Minibinder edits against a bacterial DUF4248 domain-containing protein

Target sequence: MEMRTYTKSELARLYFPMLDADLAMRKLRRWIKQNPALDEALSLCHVSKNADFYSRKQVSLIVEYFDEP

Starting minibinder, 94 residues: GLSPDEVERRALRLMREAEDDADAKVEYYYLVETGGLGIRRKVRLERRAERVFAEILERVSEERRRAYDRAERAASIGLDEGLSPEEMLALARR

Backbone model:
Amino acid sequence: MEMRTYTKSELARLYFPMLDADLAMRKLRRWIKQNPALDEALSLCHVSKNADFYSRKQVSLIVEYFDEP
Amino acid sequence: GLSPDEVERRALRLMREAEDDADAKVEYYYLVETGGLGIRRKVRLERRAERVFAEILERVSEERRRAYDRAERAASIGLDEGLSPEEMLALARR
Repeated sequence: MEMRTYTKSELARLYFPMLDADLAMRKLRRWIKQNPALDEALSLCHVSKNADFYSRKQVSLIVEYFDEP
Repeated sequence: GLSPDEVERRALRLMREAEDDADAKVEYYYLVETGGLGIRRKVRLERRAERVFAEILERVSEERRRAYDRAERAASIGLDEGLSPEEMLALARR
């Protein structure tokens, strides 16, 4: 995959391609919350929690923990 | 509680059981997300489960496919809401 900014929906569907978008986003968010070190690292990337995207740095962190989709 | 190895072995058994039983898919997701597994084991199991469940869906009837889709949705909702496995199964069966 390309390391760049993704919408949260785009990234979730890459990780869980068999799920529709809302279920995929719920699952990715749930998996992130289950990993407090990752959740904290994402919060420190200077991106609003309400943003509809993950920055390039946030995407790199997610890939570090979950591997590439 | 179960050890991580025991959780993983049971998850693999549930994947096999899911070939004939959509309820096993619900039990699989519940076990993997609540069984205390580290992230590397969860990712490894999820990659395998995706392949296994995709293969099942390719060879089942439309009626059976809808049961597996209901199981997937029920597990997702139930895990977000903290439902018991019994509550999730009830949701999947409607």

The target site combined aromatic residues (Y15, F16, W31, F66), aliphatic residues (L19, L23) and basic residues (R26, K27, R30). The binder met it with helices 2, 3 and 4. All structures and effects on binding were computed, and none was measured. Each design was made from the best one so far, called the working design, and edits always refer to the binder.

Design 1. K42P/E46A/R73Y changed helices 3 and 4. K42 had lain against target W31 and hydrogen-bonded to Q34. E46 had touched target F16 and W31 and formed a salt bridge with K27, while R73 had paired with target D20 and touched L23. Versus the starting design, the variant was predicted to bind far worse. No reliable pose emerged. Helix disruption by proline and the loss of charge pairs were both plausible causes.

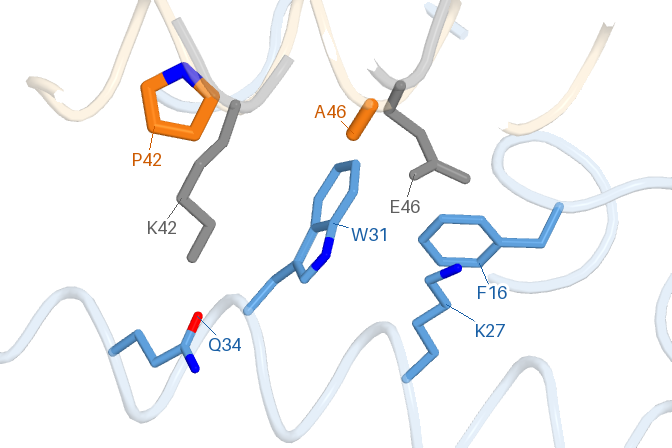
E46A and K42P near target F16, K27, W31 and Q34, with old side chains gray, new ones orange and target residues blue. Throughout, dashed lines are the polar contacts of just the one model drawn; a bond that most other predictions lack is treated as absent in the text.

Design 2. E50D/A54L changed helix 3, where E50 had rested on target P17 and A54 had grazed M18. Following these edits, the binder was expected to bind less tightly. D50 only brushed the target. L54 and binder F53 settled against target M18, but binder I39 lost target W31. The shorter aspartate may have reached too little of the surface, and the added M18 contact did not rescue the design.

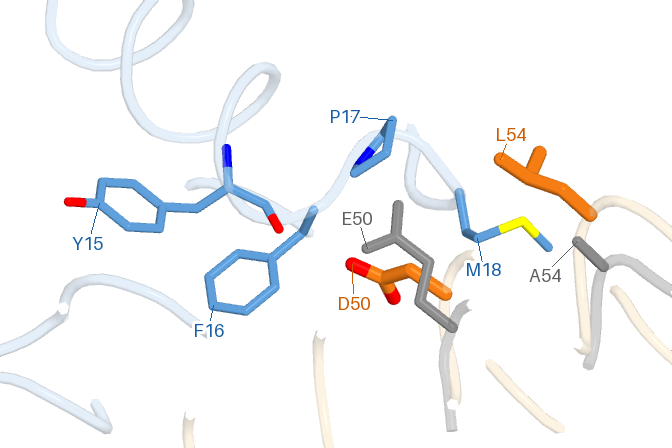
E50D and A54L near target Y15, F16, P17 and M18.

Design 3. E46K/E50W replaced the glutamate paired with target K27 and the one resting on target P17. The mutant looked like a large step backward in the prediction. It had no dependable placement on the target. A lysine facing K27 would turn attraction into repulsion, though the bulky tryptophan could also have been responsible.

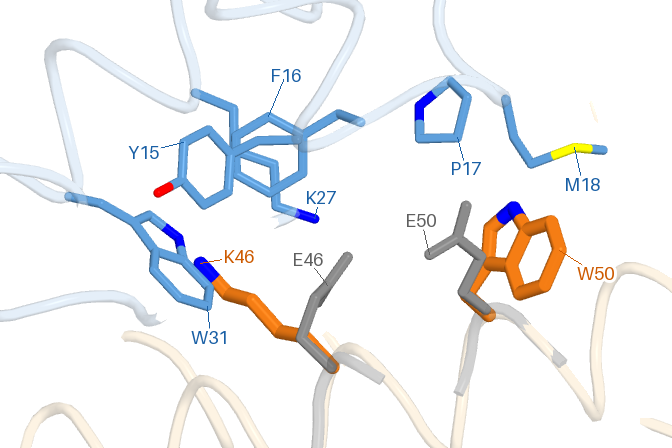
E50W and E46K, overlaid on the working design's pose, near target Y15, F16, P17, M18, K27 and W31.

Design 4. E50Q/S76I altered the contact with target P17 and a helix 4 serine that had only skimmed target L23, R26 and R30. Versus the working design, this pair was predicted to bind far better, and both edits were carried forward. Q50 hydrogen-bonded to the backbone of target Y15, and I76 nestled against target L19, L23 and R26. Binder V43 also gained target W31, and binder I77 gained target L23. Isoleucine probably covered a greasy patch that serine could not, while glutamine offered a hydrogen-bond donor that glutamate lacked. Their shares were not separated.

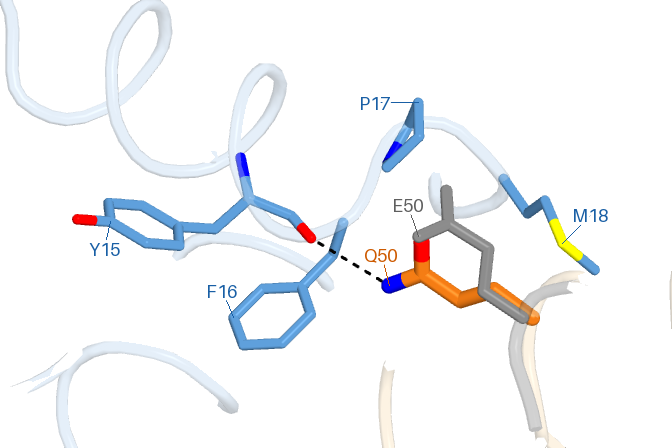
E50Q near target Y15, F16, P17 and M18.

Design 5. K42W/I76F put aromatic rings in place of the lysine on target W31 and Q34 and the isoleucine on target L19, L23 and R26. With these edits, modelled binding was much weaker. W42 still touched W31 and Q34 but made no hydrogen bond. F76 kept L19 and traded L23 and R26 for K27, and binder I77 also lost L23 and R26. The rings may have been too large for these spaces.

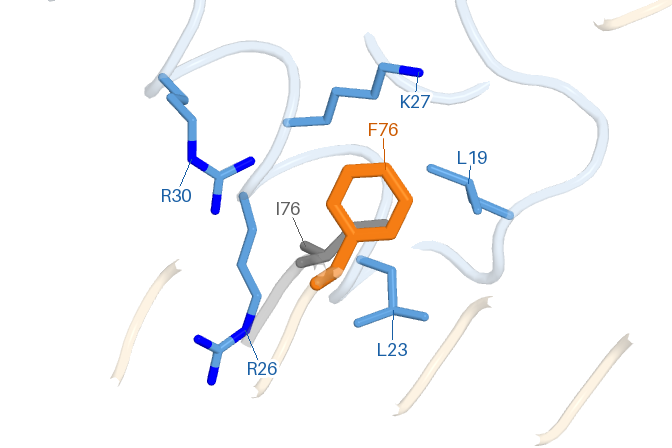
I76F near target L19, L23, R26, K27 and R30.

Design 6. I39T/I76V shrank the helix 3 residue on target F66 and the helix 4 residue on target L19, L23 and R26. In the prediction, the mutant looked like a wash, and it was not kept. T39 retained F66 and added a hydrogen bond to target N35, while V76 retained the isoleucine's partners. Both replacements were beta-branched like isoleucine, which probably preserved the fit.

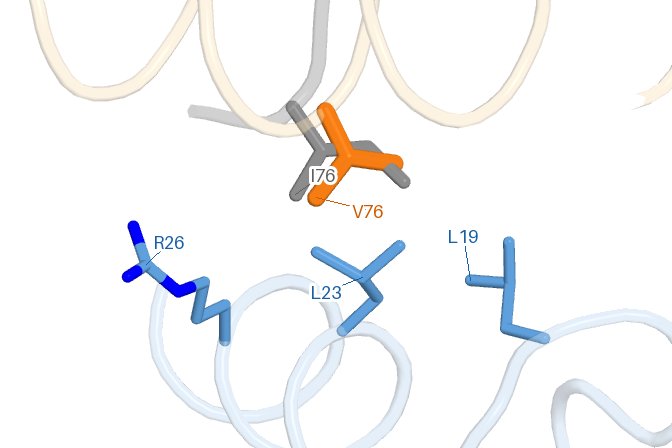
I76V near target L19, L23 and R26.

Design 7. K42F/F53Y/I56V lay within helix 3. K42 had engaged target W31 and Q34, F53 had grazed target M18, and I56 had made no lasting target contact. Against the working design, predicted binding was far worse. F42 touched W31 and Q34 without the hydrogen bond, and neither Y53 nor V56 held the target. Binder E33 and V43 lost their links to W31, and binder E46 lost target F16. A ring at 42 had probably unsettled its neighbours.

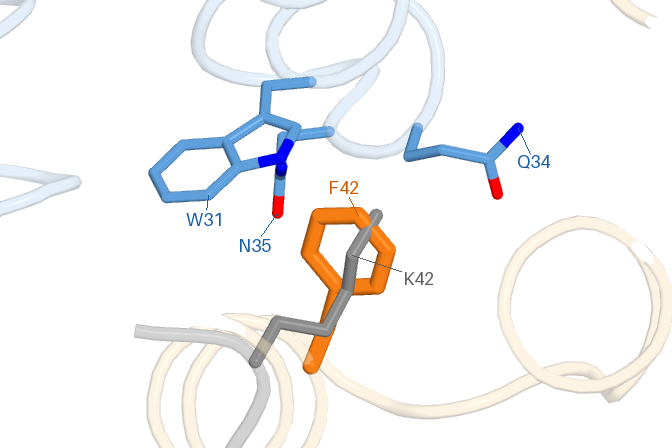
K42F near target W31, Q34 and N35.

Design 8. E33A/I76M changed the helix 2 glutamate that had hydrogen-bonded to target W31 and Q34, and the isoleucine on target L19, L23 and R26. After these edits, the binder was expected to hold the target less tightly. A33 scarcely reached Q34. M76 kept L23 but shifted toward target K27 and R30, and binder I77 lost its target contacts. Either the missing hydrogen bonds or a poorer fit of the flexible methionine could have explained the decline.

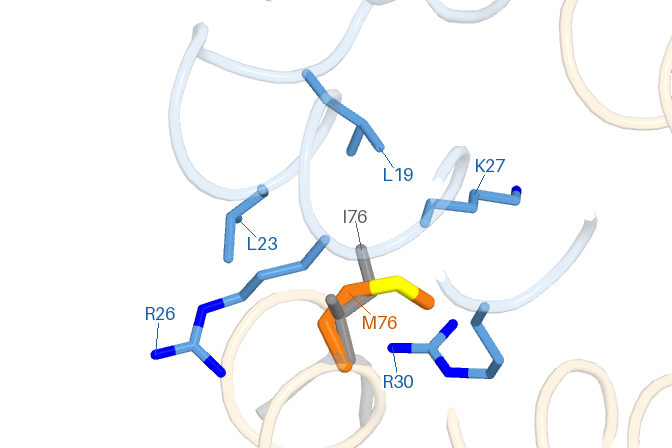
I76M near target L19, L23, R26, K27 and R30.

Design 9. V43I/R73E enlarged the valine on target W31 and F66 and reversed the charge of an arginine that, in the working design, lay on target L23. The modelled result looked about even, so the working design stayed. Both new residues kept those partners, and binder R40 gained a salt bridge with target D67. Position 43 seemed to have room for another carbon, and the positive charge at 73 seemed dispensable.

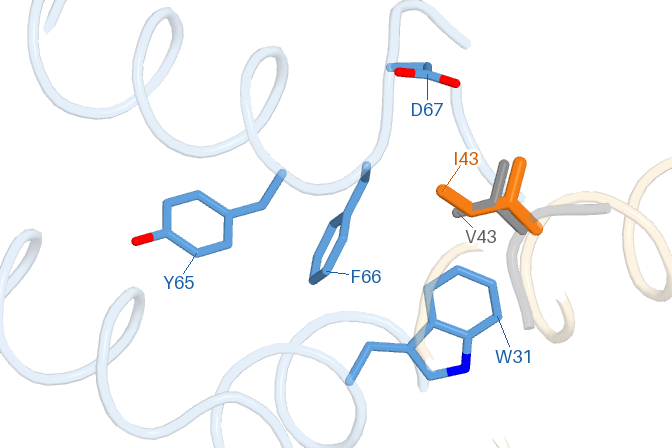
V43I near target W31, Y65, F66 and D67.

Design 10. E46F/E72N replaced the glutamate on target F16, W31 and K27 and a helix 4 glutamate on target L19. Relative to the working design, the pair was predicted to bind far worse. No trustworthy complex was obtained. Phenylalanine might have suited the aromatic neighbours, but it could not pair with K27, a likely cost that was not separated from E72N.

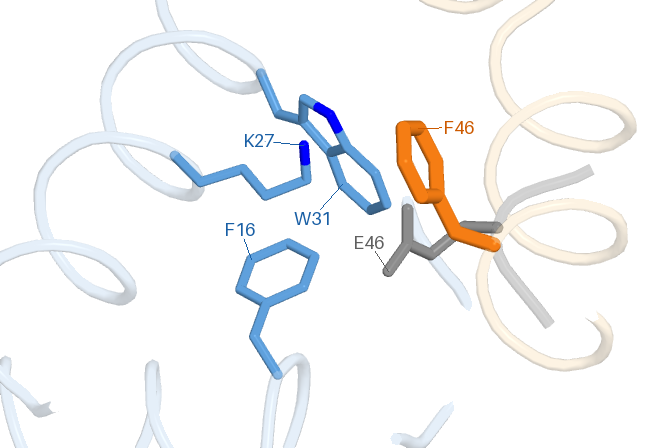
E46F near target F16, K27 and W31.

Design 11. I39W/I77K changed the isoleucine on target F66 and the helix 4 isoleucine on target L23 and R26. Following these edits, computed binding was much weaker. W39 spread over target W31, Q34, N35 and F66, but binder E33 lost its hydrogen bonds and binder K42 lost W31. K77 kept only L23. The tryptophan may have gained its contacts by displacing more useful ones, and lysine brought positive charge toward a basic surface.

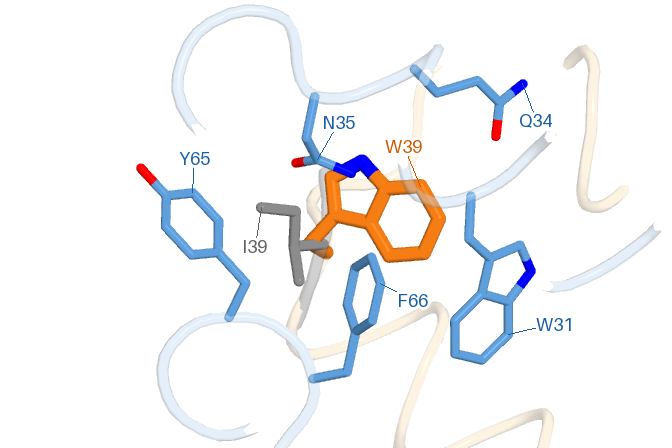
I39W near target W31, Q34, N35, Y65 and F66.

Design 12. K42P/E72I/D80G altered the contacts with target W31 and Q34, the contact with target L19, and a helix 4 aspartate that had formed salt bridges with target R26 and R30. The prediction made this mutant look like a major setback. Its position on the target was unresolved. Proline and glycine both tend to destabilize helices, and glycine also removed the charge facing the arginines, so several causes were possible.

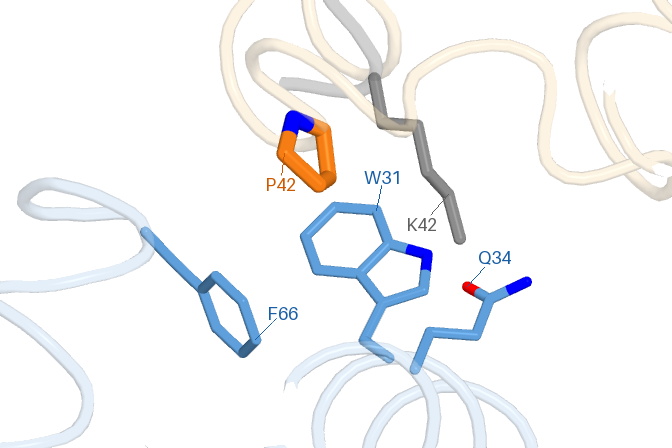
K42P near target W31, Q34 and F66.

Design 13. I39L/K42A/E46A changed the helix 3 face that had covered target F66, W31 and F16 and bonded to Q34 and K27. Compared with the working design, it was predicted to bind far worse. No convincing pose was found. Because alanine favors helices, lost side-chain interactions were a likelier cause than a broken helix.

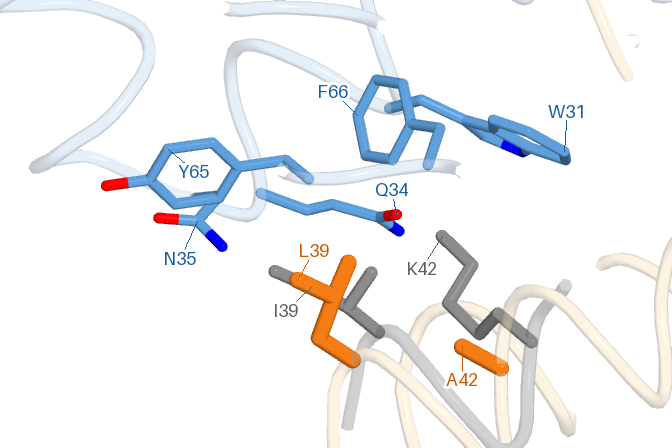
I39L and K42A near target W31, Q34, N35, Y65 and F66.

Design 14. R9A/Y28L/F53Y touched helices 1, 2 and 3. R9 and Y28 had made no persistent target contact, and F53 had only brushed target M18. With these edits, the binder was expected to bind more tightly, and it became the working design. None of the new residues held the target, although binder Y29 now lay against target K27. The contacts did not clearly explain the gain, and no single edit could be credited.

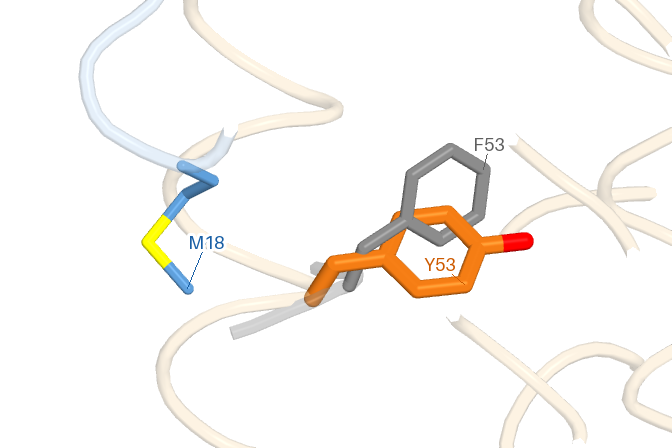
F53Y near target M18.

Design 15. Y29D/E33L changed helix 2, where Y29 had lain on target K27, and E33 had touched target R30 and hydrogen-bonded to W31 and Q34. As modelled, the mutant looked like a big step backward. D29 made no stable contact, and L33 touched R30 and Q34 without hydrogen bonds. Binder E72 paired with target K27, but binder K25 came close to that same positive charge. As in design 8, removing the polar group at 33 may have loosened the arrangement around W31, which binder K42 again lost.

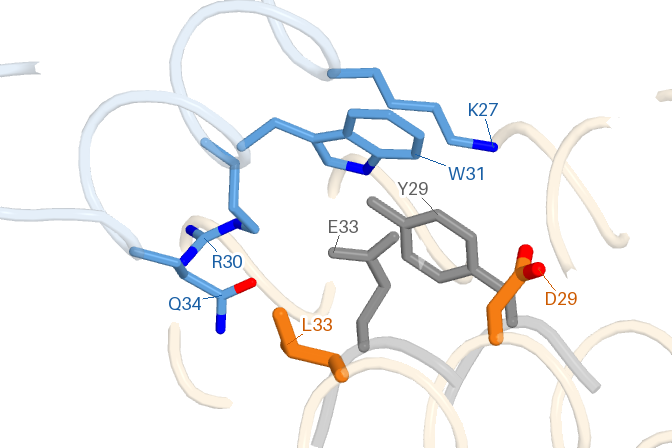
E33L and Y29D near target K27, R30, W31 and Q34.

Design 16. R40H/I77W/D80E replaced a helix 3 arginine that had grazed target D67, the isoleucine on target L23 and R26, and the aspartate paired with target R26 and R30. Versus the working design, predicted binding was worse. H40 made no steady contact, W77 only skimmed R26, and E80 paired with R26 alone. Binder I76 also lost R26. The larger side chains probably fitted less well against this target helix.

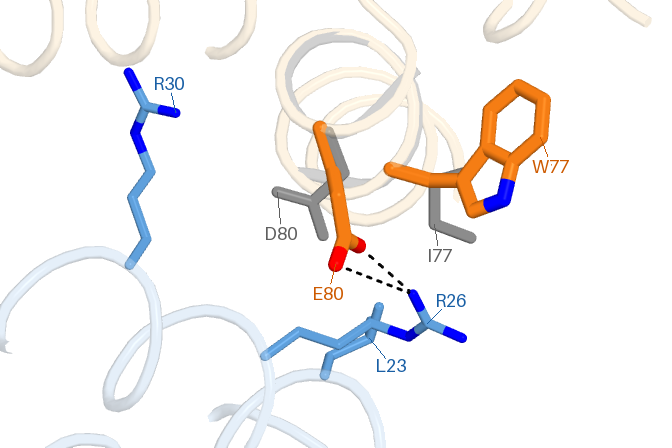
D80E and I77W near target L23, R26 and R30.

Design 17. I39L/K42F/E72M changed the residues on target F66, on target W31 and Q34, and on target L19, respectively. Following these edits, the binder was expected to bind far less tightly. L39 touched target Y65 and F66, F42 kept only W31, and M72 hardly reached L19. As in design 7, binder E33 and V43 lost W31 and binder E46 lost F16. That repeat pointed to the shared K42F, without isolating it.

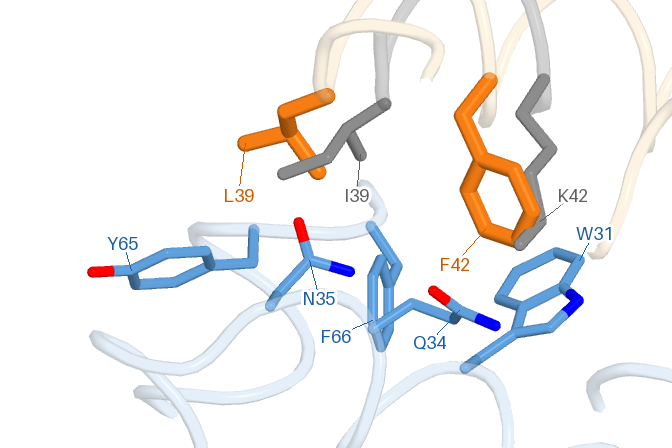
I39L and K42F near target W31, Q34, N35, Y65 and F66.

The best overall was design 14, which carried R9A/Y28L/E50Q/F53Y/S76I. It was predicted to bind far better than the start, with a confidently modelled interface.

Final sequence: GLSPDEVEARALRLMREAEDDADAKVELYYLVETGGLGIRRKVRLERRAQRVYAEILERVSEERRRAYDRAERAAIIGLDEGLSPEEMLALARR

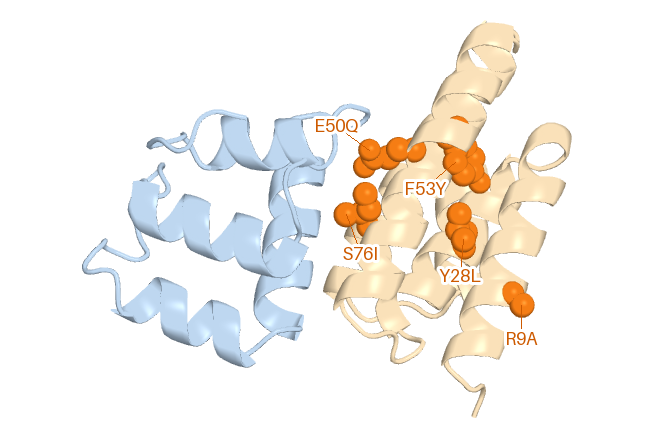
The final complex, with the target pale blue, the binder pale orange and side chains that differ from the start as orange spheres.

For this target, the predictions favored keeping binder E33, K42 and E46 around target W31, where they combined surface contact with polar bonds to W31, Q34 and K27. Every design that replaced one fared worse, though always alongside other edits. Compact, beta-branched residues suited the neighbouring positions on target F66: isoleucine or threonine at 39, and valine or isoleucine at 43.

On helix 4, the predictions favored isoleucine or valine at 76 against target L19, L23 and R26, supported by binder I77 and by D80 facing target R26 and R30. Glutamine at 50, able to bond to the target Y15 backbone, came with the largest predicted gain together with I76. Position 73 tolerated either charge. The choices to avoid were large rings at 39, 42, 76 or 77, proline or glycine in the contacting helices, and loss of the acid facing target K27.